Researcher: What does the starting design look like, and how does it sit? The target is an acylphosphatase from Dolosicoccus paucivorans and the binder is a nanobody. Both are numbered straight along the chain, not by an antibody scheme.

Target sequence: MEDKGGRKLTTYHVIFKGHVQGVGFRAHVKSCCDLFNVPGTVRNKTNLDVEAYFQTNGKTFQALIDRIQRTAHRFVKINAIDWEIVNDETNYTTFKIIH

Starting design: QVQLVESGGGLVQAGGSLRLSCAASGRTSSIFNIGWFRQAQGKEREFVATINYVIRETYYTNSVKGRFTISRDDATNTVYLQMNSLKPEDTAIYYCAAKVRLGGLDYSPPSDYGYWGQGTQVTVSS

Folding the sequences together gives this model.
Amino acid sequence: MEDKGGRKLTTYHVIFKGHVQGVGFRAHVKSCCDLFNVPGTVRNKTNLDVEAYFQTNGKTFQALIDRIQRTAHRFVKINAIDWEIVNDETNYTTFKIIH
Amino acid sequence: QVQLVESGGGLVQAGGSLRLSCAASGRTSSIFNIGWFRQAQGKEREFVATINYVIRETYYTNSVKGRFTISRDDATNTVYLQMNSLKPEDTAIYYCAAKVRLGGLDYSPPSDYGYWGQGTQVTVSS
């Protein structure tokens, strides 16, 4: 699957760790994704992490993660970002907060 | 936490070659870049090379370009620095470092790297 520029689309599975729940972080992630036109999902996990899937190319993924980190609300504390590429055939069309 | 262990340093004559290894363990899924830095006696630690894990691009300081090659083995979580055509000016302690926060795609200052190995001495005799 390719974006409008012909670049390969990849699904990135990301776990945000730290003080990331109850501080508006999921809405912040969605706002950044909407700005970058990156579809996918974000949700709170029971272990207090935030889990996201971003479907985009590698350069956009890096810019997105950088923006999320640098523009996060002052009460958000991101202690670690774990990421991996997953084989996900879902065709995401928008970015959604899910439960 | 990320732990990094360098190996492969030693004494070599000018014009020779060495291969340094940087074995990563722990939370390696958080790594965005592995870089090599070096510090000669009496000098500041300087950037040598980096490999970006997301787009697999490599970047080198000008003085090593064409002589050094950074590469990655995903199966073993090991990054290599192949150093060819070594010069006495390459003498230094070589450190590998891991960047676990994203910034630019190329060189970042040492302060952007959150985890460092212990270093391995490379000595190039004339």
């Amino acid at each position: 699957m390719e974006d409008k520029g012909g670049r390969k689309l990849t699904t990135y599975h990301v776990i945000f760790k730290g003080h990331v729940q109850g501080v508006g972080f999921r809405a912040h992630v969605k706002s950044c994704c909407d700005l970058f036109n990156v579809p996918g999902t974000v949700r709170n996990k029971t272990n207090l992490d935030v889990e996201a899937y971003f479907q985009t190319n590698g350069k956009t993924f890096q810019a997105l993660i950088d923006r999320i980190q640098r523009t996060a609300h002052r009460f958000v504390k991101i202690n670690a970002i774990d990421w991996e590429i997953v084989n996900d055939e879902t065709n995401y069309t928008t970015f959604k907060i899910i439960h | 936490q990320v732990q990094l262990v360098e190996s492969g340093g030693g004494l070599v004559q000018a014009g020779g070659s060495l291969r340094l290894s940087c074995a990563a363990s722990g939370r390696t899924s958080s790594i965005f870049n592995i870089g090599w830095f070096r510090q000669a006696q009496g000098k500041e630690r300087e950037f040598v090379a980096t490999i970006n894990y997301v787009i697999r691009e490599t970047y080198y300081t000008n003085s090593v370009k064409g002589r050094f090659t950074i590469s990655r083995d995903d199966a073993t979580n090991t990054v290599y620095l192949q150093m060819n055509s070594l010069k006495p000016e390459d003498t230094a302690i070589y450190y590998c470092a891991a960047k676990v926060r994203l910034g630019g795609l190329d060189y970042s200052p040492p302060s952007d790297y959150g985890y460092w190995g212990q270093g391995t001495q490379v000595t190039v005799s004339s």

Modeller: All three of the binder's CDR loops touch the target, on a surface formed by strand residues, chiefly I78 to W83, and helical residues between G58 and R70. In CDR1, binder R27 forms a salt bridge with target D82 but also lies against K17, which carries the same charge. The backbones of S29 and I31 hydrogen-bond to W83, and F32 rests on I81 and W83. In CDR2, N52 hydrogen-bonds to Q62, Y53 lies against W83, V54 nestles among Y12, G58, F61, Q62 and W83, and I55 covers G58 and K59. In CDR3, L102 sits on Q62 and I65 while its backbone bonds to Q69, and L105 also meets Q62.

These structures and binding outcomes are all computed from models, and no experiment has tested them. A replacement is carried forward only if its variant is predicted to beat the current lead, which for now is the starting design.

Researcher: Start with CDR1, where S30 lightly touches target I81, D82 and W83. Would the S30F variant be preferred over the current lead for engaging the target?

Modeller: No, the current lead is predicted to bind far better. With F30, the model finds no dependable placement, so new contacts can't be read. A likely reason is size: a bulky ring replaces a small side chain right against the target.

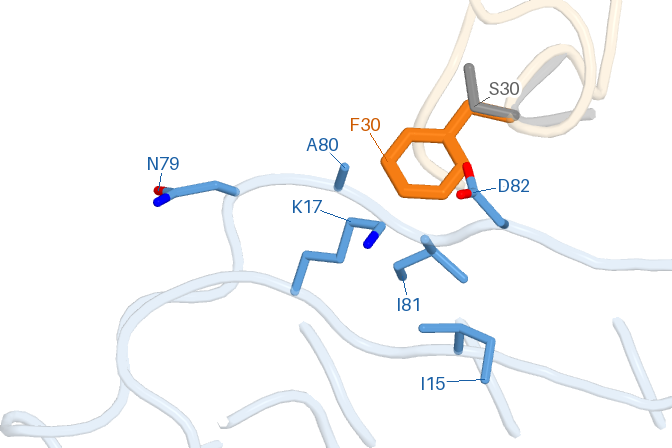
S30F in close-up, with the old side chain gray, the new one orange and target residues including I81, D82 and W83 blue. Only one of the repeated predictions is pictured each time, with dashes for its possible hydrogen bonds; some don't hold up in repeat predictions, and the text doesn't count them.

Researcher: I'm worried that F32Y with E57D might wreck binding. F32 rests on I81 and W83, and E57 in CDR2 just reaches K59. Should I be?

Modeller: Yes, binding is predicted to be much worse, and the pose is again unreliable. Tyrosine adds a polar hydroxyl where F32 meets greasy I81 and W83, which may hurt. E57D keeps the charge on a shorter side chain. The pair can't be separated.

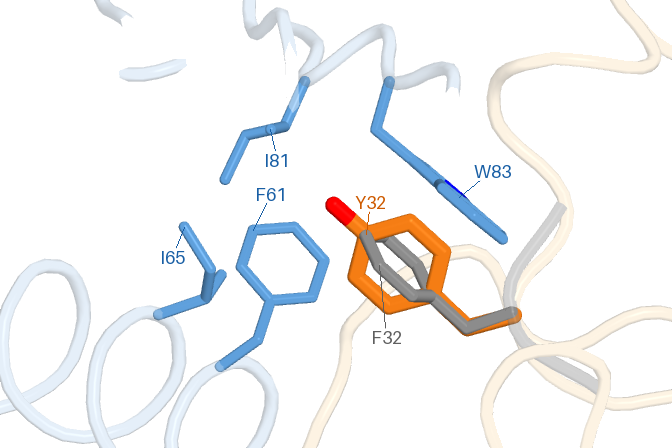
F32Y in close-up, near target residues F61, I65, I81 and W83.

Researcher: Would a design with S29T and Y53L bind the target less well than the current lead?

Modeller: Yes, less well, by prediction. T29 keeps the backbone bonding to W83, but L53 hardly meets W83, where Y53 lay firmly against it. The L102 backbone bond to Q69 also disappears. Leucine has no aromatic ring to offer W83, a plausible part of the loss.

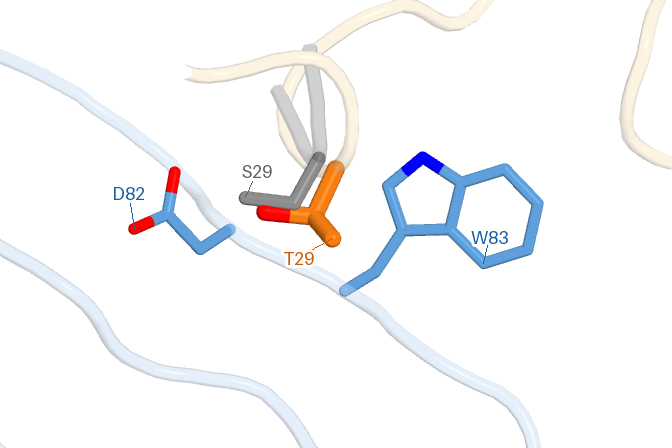
S29T in close-up, near target residues D82 and W83.

Researcher: Is F32Y with N52P an upgrade over the current lead? N52 is the CDR2 residue bonded to Q62.

Modeller: No, it's predicted to be a large downgrade, without a trustworthy pose. Proline's side chain can't replace asparagine's hydrogen bond to Q62, which probably matters. F32Y is here too, so the blame stays shared.

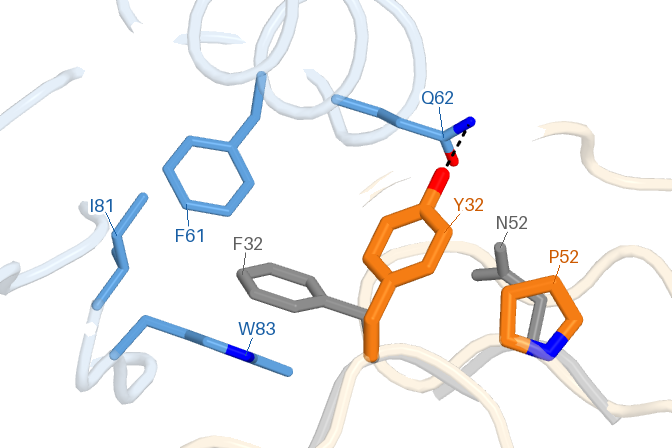
F32Y and N52P in close-up, near target residues F61, Q62, I81 and W83.

Researcher: Next come S29G and S30I, neighbors in CDR1. Does that variant bind the target less or more avidly than the current lead?

Modeller: Less avidly, the model predicts. G29 still pairs with W83 through its backbone, while I30 now rests on D82. A greasy side chain against an acidic one is a poor match, which may explain some of the drop.

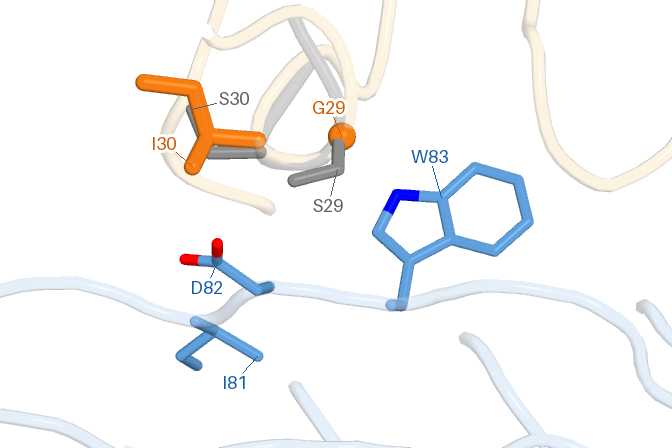
S29G and S30I in close-up, near target residues I81, D82 and W83.

Researcher: Would N52T with V54A be preferred over the current lead? That changes the Q62 hydrogen bond and the valine among Y12, G58, F61, Q62 and W83.

Modeller: No, the current lead is predicted to bind far better, and this variant's pose can't be relied on. Alanine is smaller than valine and probably fills that pocket less well. The effect of N52T can't be told apart from it.

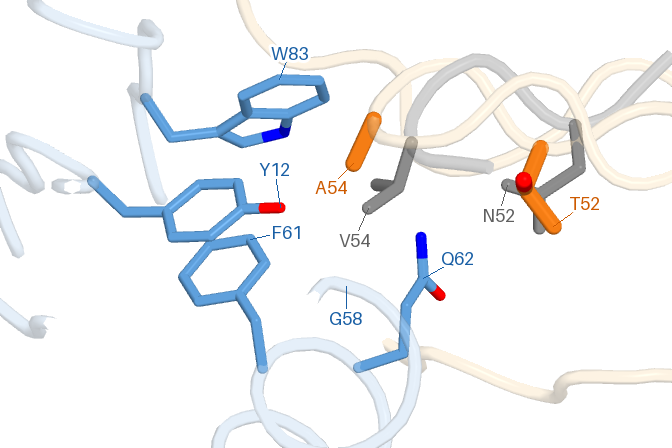
V54A and N52T in close-up, near target residues Y12, G58, F61, Q62 and W83.

Researcher: I'm worried about F32S with L102V, which alters one greasy contact in CDR1 and another in CDR3. Should I be?

Modeller: Yes, binding is predicted to be far worse, again with no clear pose. Both replacements shrink a greasy side chain: F32 covered I81 and W83, and L102 covered Q62 and I65. Lost greasy surface is the likely theme, though the shares are unknown.

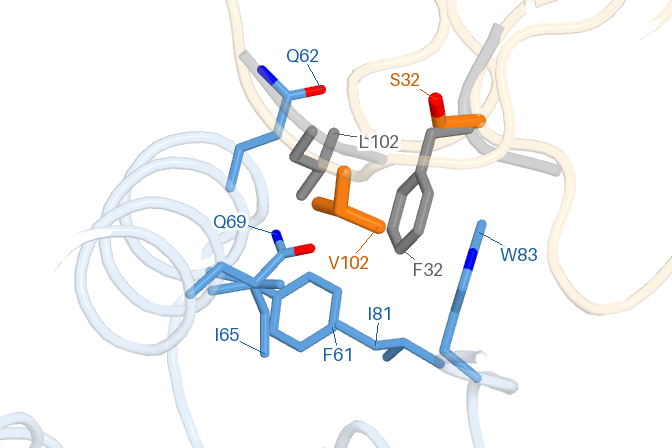
L102V and F32S in close-up, near target residues including Q62, I65, I81 and W83.

Researcher: Would S30I with Y53P bind the target less well than the current lead?

Modeller: Yes, far less well by prediction, and the contacts can't be read with confidence. Proline has no aromatic ring to set against W83, as Y53 does, so that loss may contribute alongside S30I.

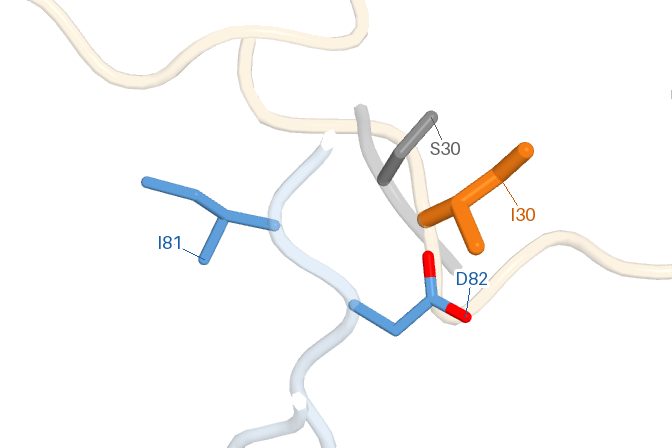
S30I in close-up, near target residues I81 and D82.

Researcher: Is S29R with K99R an upgrade over the current lead? K99 is in CDR3 and has no steady target contact.

Modeller: Yes, it's a predicted upgrade. R29 keeps the backbone bonding to W83, and its side chain now reaches D82 and forms a salt bridge with E84. Positive charge beside two acidic residues is the likely benefit. R99 still touches nothing steadily, so its share is unclear. Both replacements join the current lead.

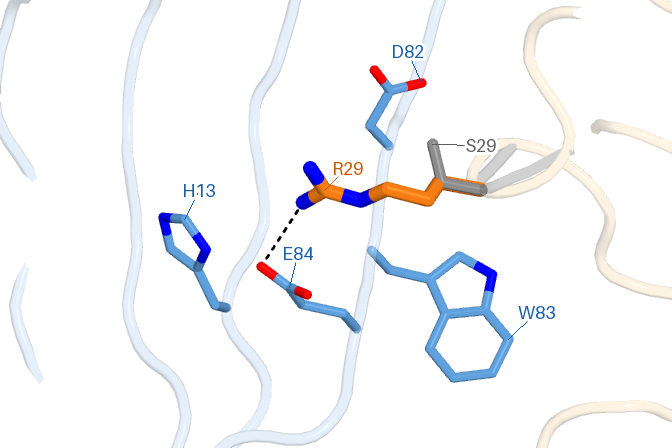
S29R in close-up, near target residues H13, D82, W83 and E84.

Researcher: On that new lead, consider I55E in CDR2 with R101P in CDR3, where R101 only grazes Q69. Is the variant predicted to bind less or more avidly?

Modeller: About equally avidly, by prediction, so the lead stays. E55 still covers G58 and K59 and adds a hydrogen bond to K59's backbone. P101 moves onto I81, R27 gains A80, and F32 gains F61 and Q62. Against that, L102 loses Q62 and I65. Gains and losses seem to offset each other.

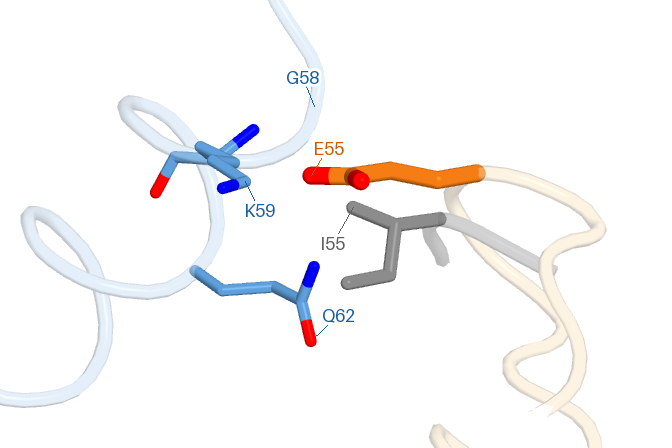
I55E in close-up, near target residues G58, K59 and Q62.

Researcher: Would F32V with G103T be preferred over the current lead? G103, in CDR3, lightly touches D66.

Modeller: No, the current lead is predicted to bind far better, and the variant has no settled pose. Valine is greasy but smaller than phenylalanine and has no ring, so it probably covers I81 and W83 poorly. What G103T does is hidden by the pairing.

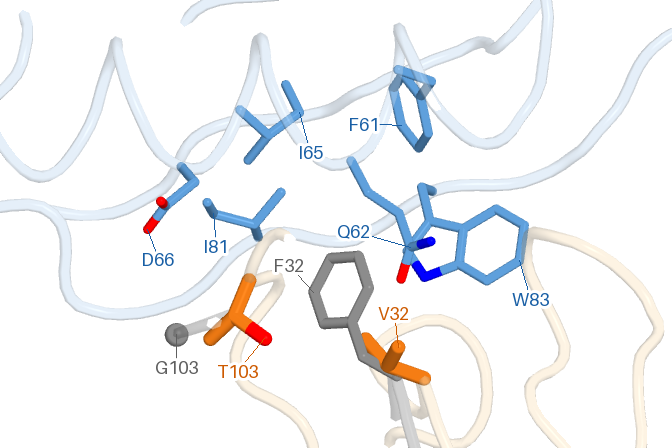
F32V and G103T in close-up, near target residues including D66, I81 and W83.

Researcher: I'm worried R27L with R101Y might wreck binding. Should I be?

Modeller: Yes, binding is predicted to be much worse. L27 loses the D82 salt bridge and the contact with K17. Y101 does rest on Q69, and S30 gains a hydrogen bond to D82, but these don't make up for it. Losing R27's charge may matter, though R101Y could equally be at fault.

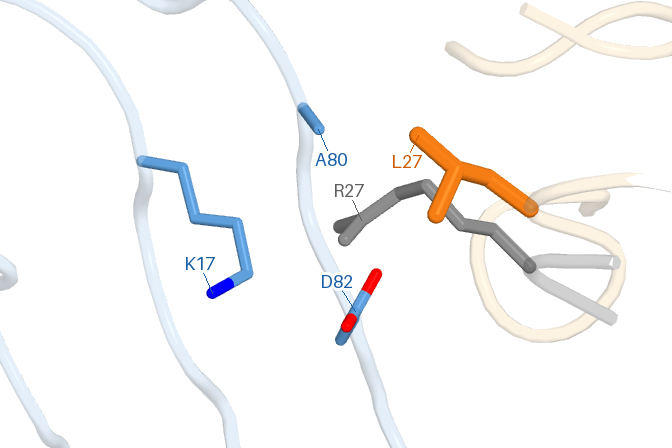
R27L in close-up, near target residues K17, A80 and D82.

Researcher: Would N33A with G103I bind the target less well than the current lead? N33 is in CDR1, without a steady contact.

Modeller: No, it's predicted to bind better. I103 now lies against Q69 and R70, the G104 backbone bonds to D66, and Y107 hydrogen-bonds to Q62. Isoleucine gives glycine's bare position a side chain to cover the helix, a likely source of the gain. A33 still makes no steady contact, so its part is unknown. Both are carried forward.

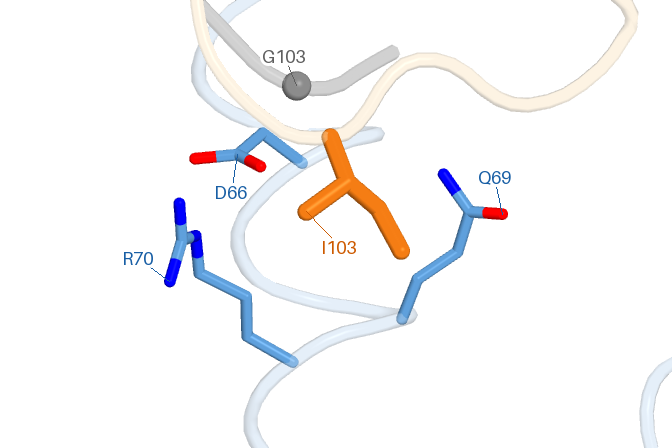
G103I in close-up, near target residues D66, Q69 and R70.

Researcher: Is R27A with Y53F an upgrade over the current lead?

Modeller: No, it's predicted to be a sideways move. A27 gives up the D82 salt bridge and K17, while F53 still lies against W83. Removing R27 also removes its like-charge clash with K17, which might balance the lost salt bridge. The lead is unchanged.

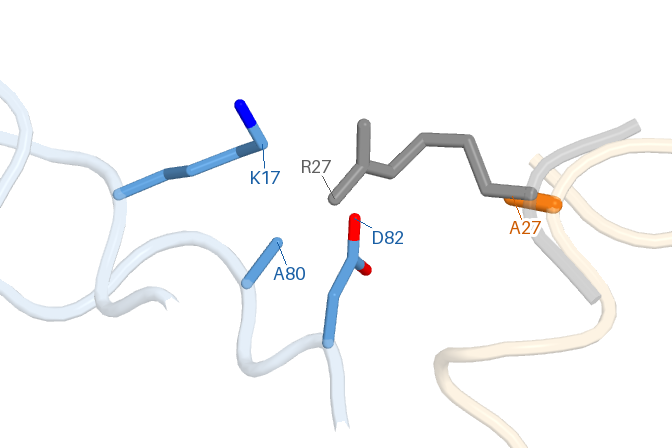
R27A in close-up, near target residues K17, A80 and D82.

Researcher: Now D112N alone, in CDR3 and away from any steady target contact. Is it predicted to bind less or more avidly?

Modeller: More avidly, by prediction, and the credit belongs to this replacement alone. Yet N112 touches the target no more than D112 did, so the contacts don't explain the gain. N112 joins the current lead.

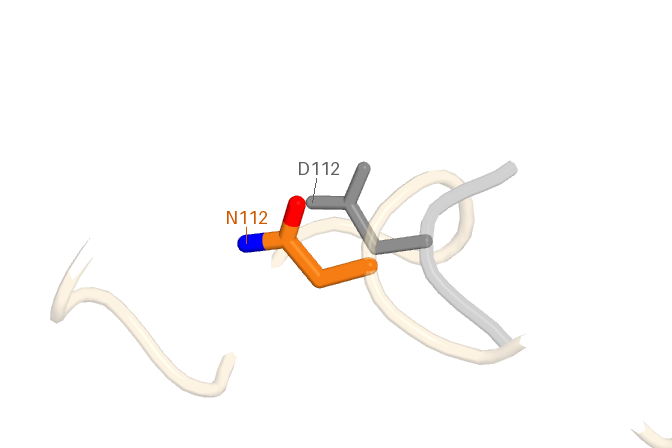
D112N in close-up, with no target residue close enough to be drawn.

Researcher: Would I31T with Y53M be preferred over the current lead?

Modeller: No, the current lead is predicted to bind better. T31 keeps its backbone bond to W83, and M53 still lies against W83, so the contacts alone don't account for the drop. Methionine's lack of an aromatic ring may be involved.

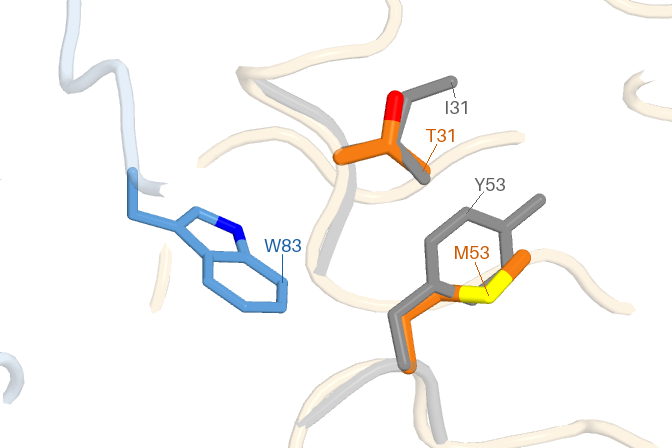
I31T and Y53M in close-up, near target residue W83.

Researcher: I'm worried S30L with L105V might wreck binding. Should I be?

Modeller: Yes, binding is predicted to be far worse. L30 only grazes W83, and V105 loses L105's hold on Q62. R27 also leaves K17, and V54 leaves Y12. Valine's shorter side chain may not reach Q62, but S30L shares the blame.

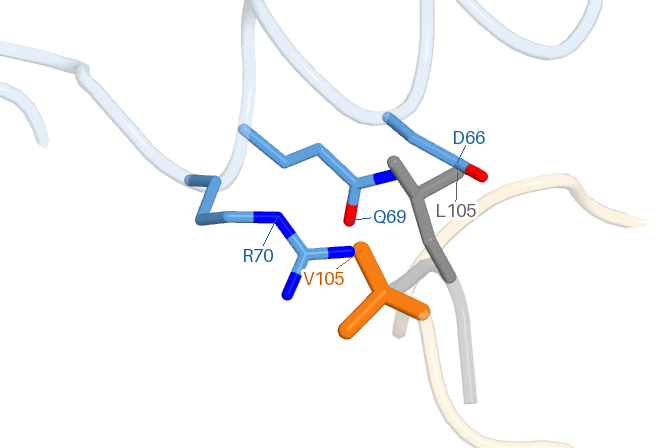
L105V in close-up, near target residues D66, Q69 and R70.

Researcher: Would Y53D alone bind the target less well than the current lead?

Modeller: Yes, less well, by prediction. D53 still touches W83, but a small, charged side chain is probably a poor partner for that large aromatic one. With no other change, the loss belongs to this position.

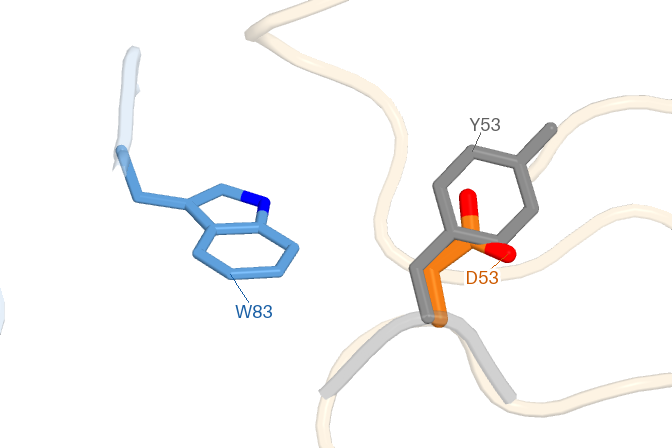
Y53D in close-up, near target residue W83.

Researcher: So which design finishes best?

Modeller: The lead carrying S29R, N33A, K99R, G103I and D112N. It is predicted to bind far better than the starting design.

Final design: QVQLVESGGGLVQAGGSLRLSCAASGRTRSIFAIGWFRQAQGKEREFVATINYVIRETYYTNSVKGRFTISRDDATNTVYLQMNSLKPEDTAIYYCAARVRLIGLDYSPPSNYGYWGQGTQVTVSS

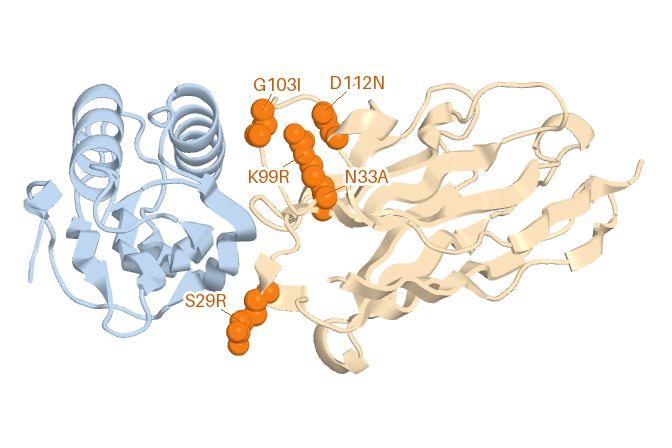
The whole final complex, with the target pale blue, the binder pale orange and the replaced side chains as orange spheres.

Researcher: What does this target want from a binder?

Modeller: The predictions favor a greasy, partly aromatic core with charge placed at its edge. At 32, keep phenylalanine against W83: tyrosine, serine and valine all came with large predicted losses, though always in pairs. At 53, favor an aromatic residue facing W83. Aspartate alone was worse, and phenylalanine held level alongside R27A. Keep V54 in its pocket, N52 bonded to Q62, and L102 and L105 on the helix; changes there lost, but never singly.

At 29, arginine suits the acidic D82 and E84, though in the final model it rests on D82 and no longer bonds to E84. At 103, isoleucine suits Q69 and R70. Both arrived with partners, so their credit is provisional. At 30, stay small: phenylalanine alone was far worse, and pairs with isoleucine or leucine also lost.

Position 27 is unsettled, since its arginine was lost once at great cost and once at none. Position 55 seems to accept glutamate. Asparagine at 112 is favored for reasons the contacts don't show. Above all, avoid bulk at 30, a charged residue at 53, and any trimming of the greasy contacts.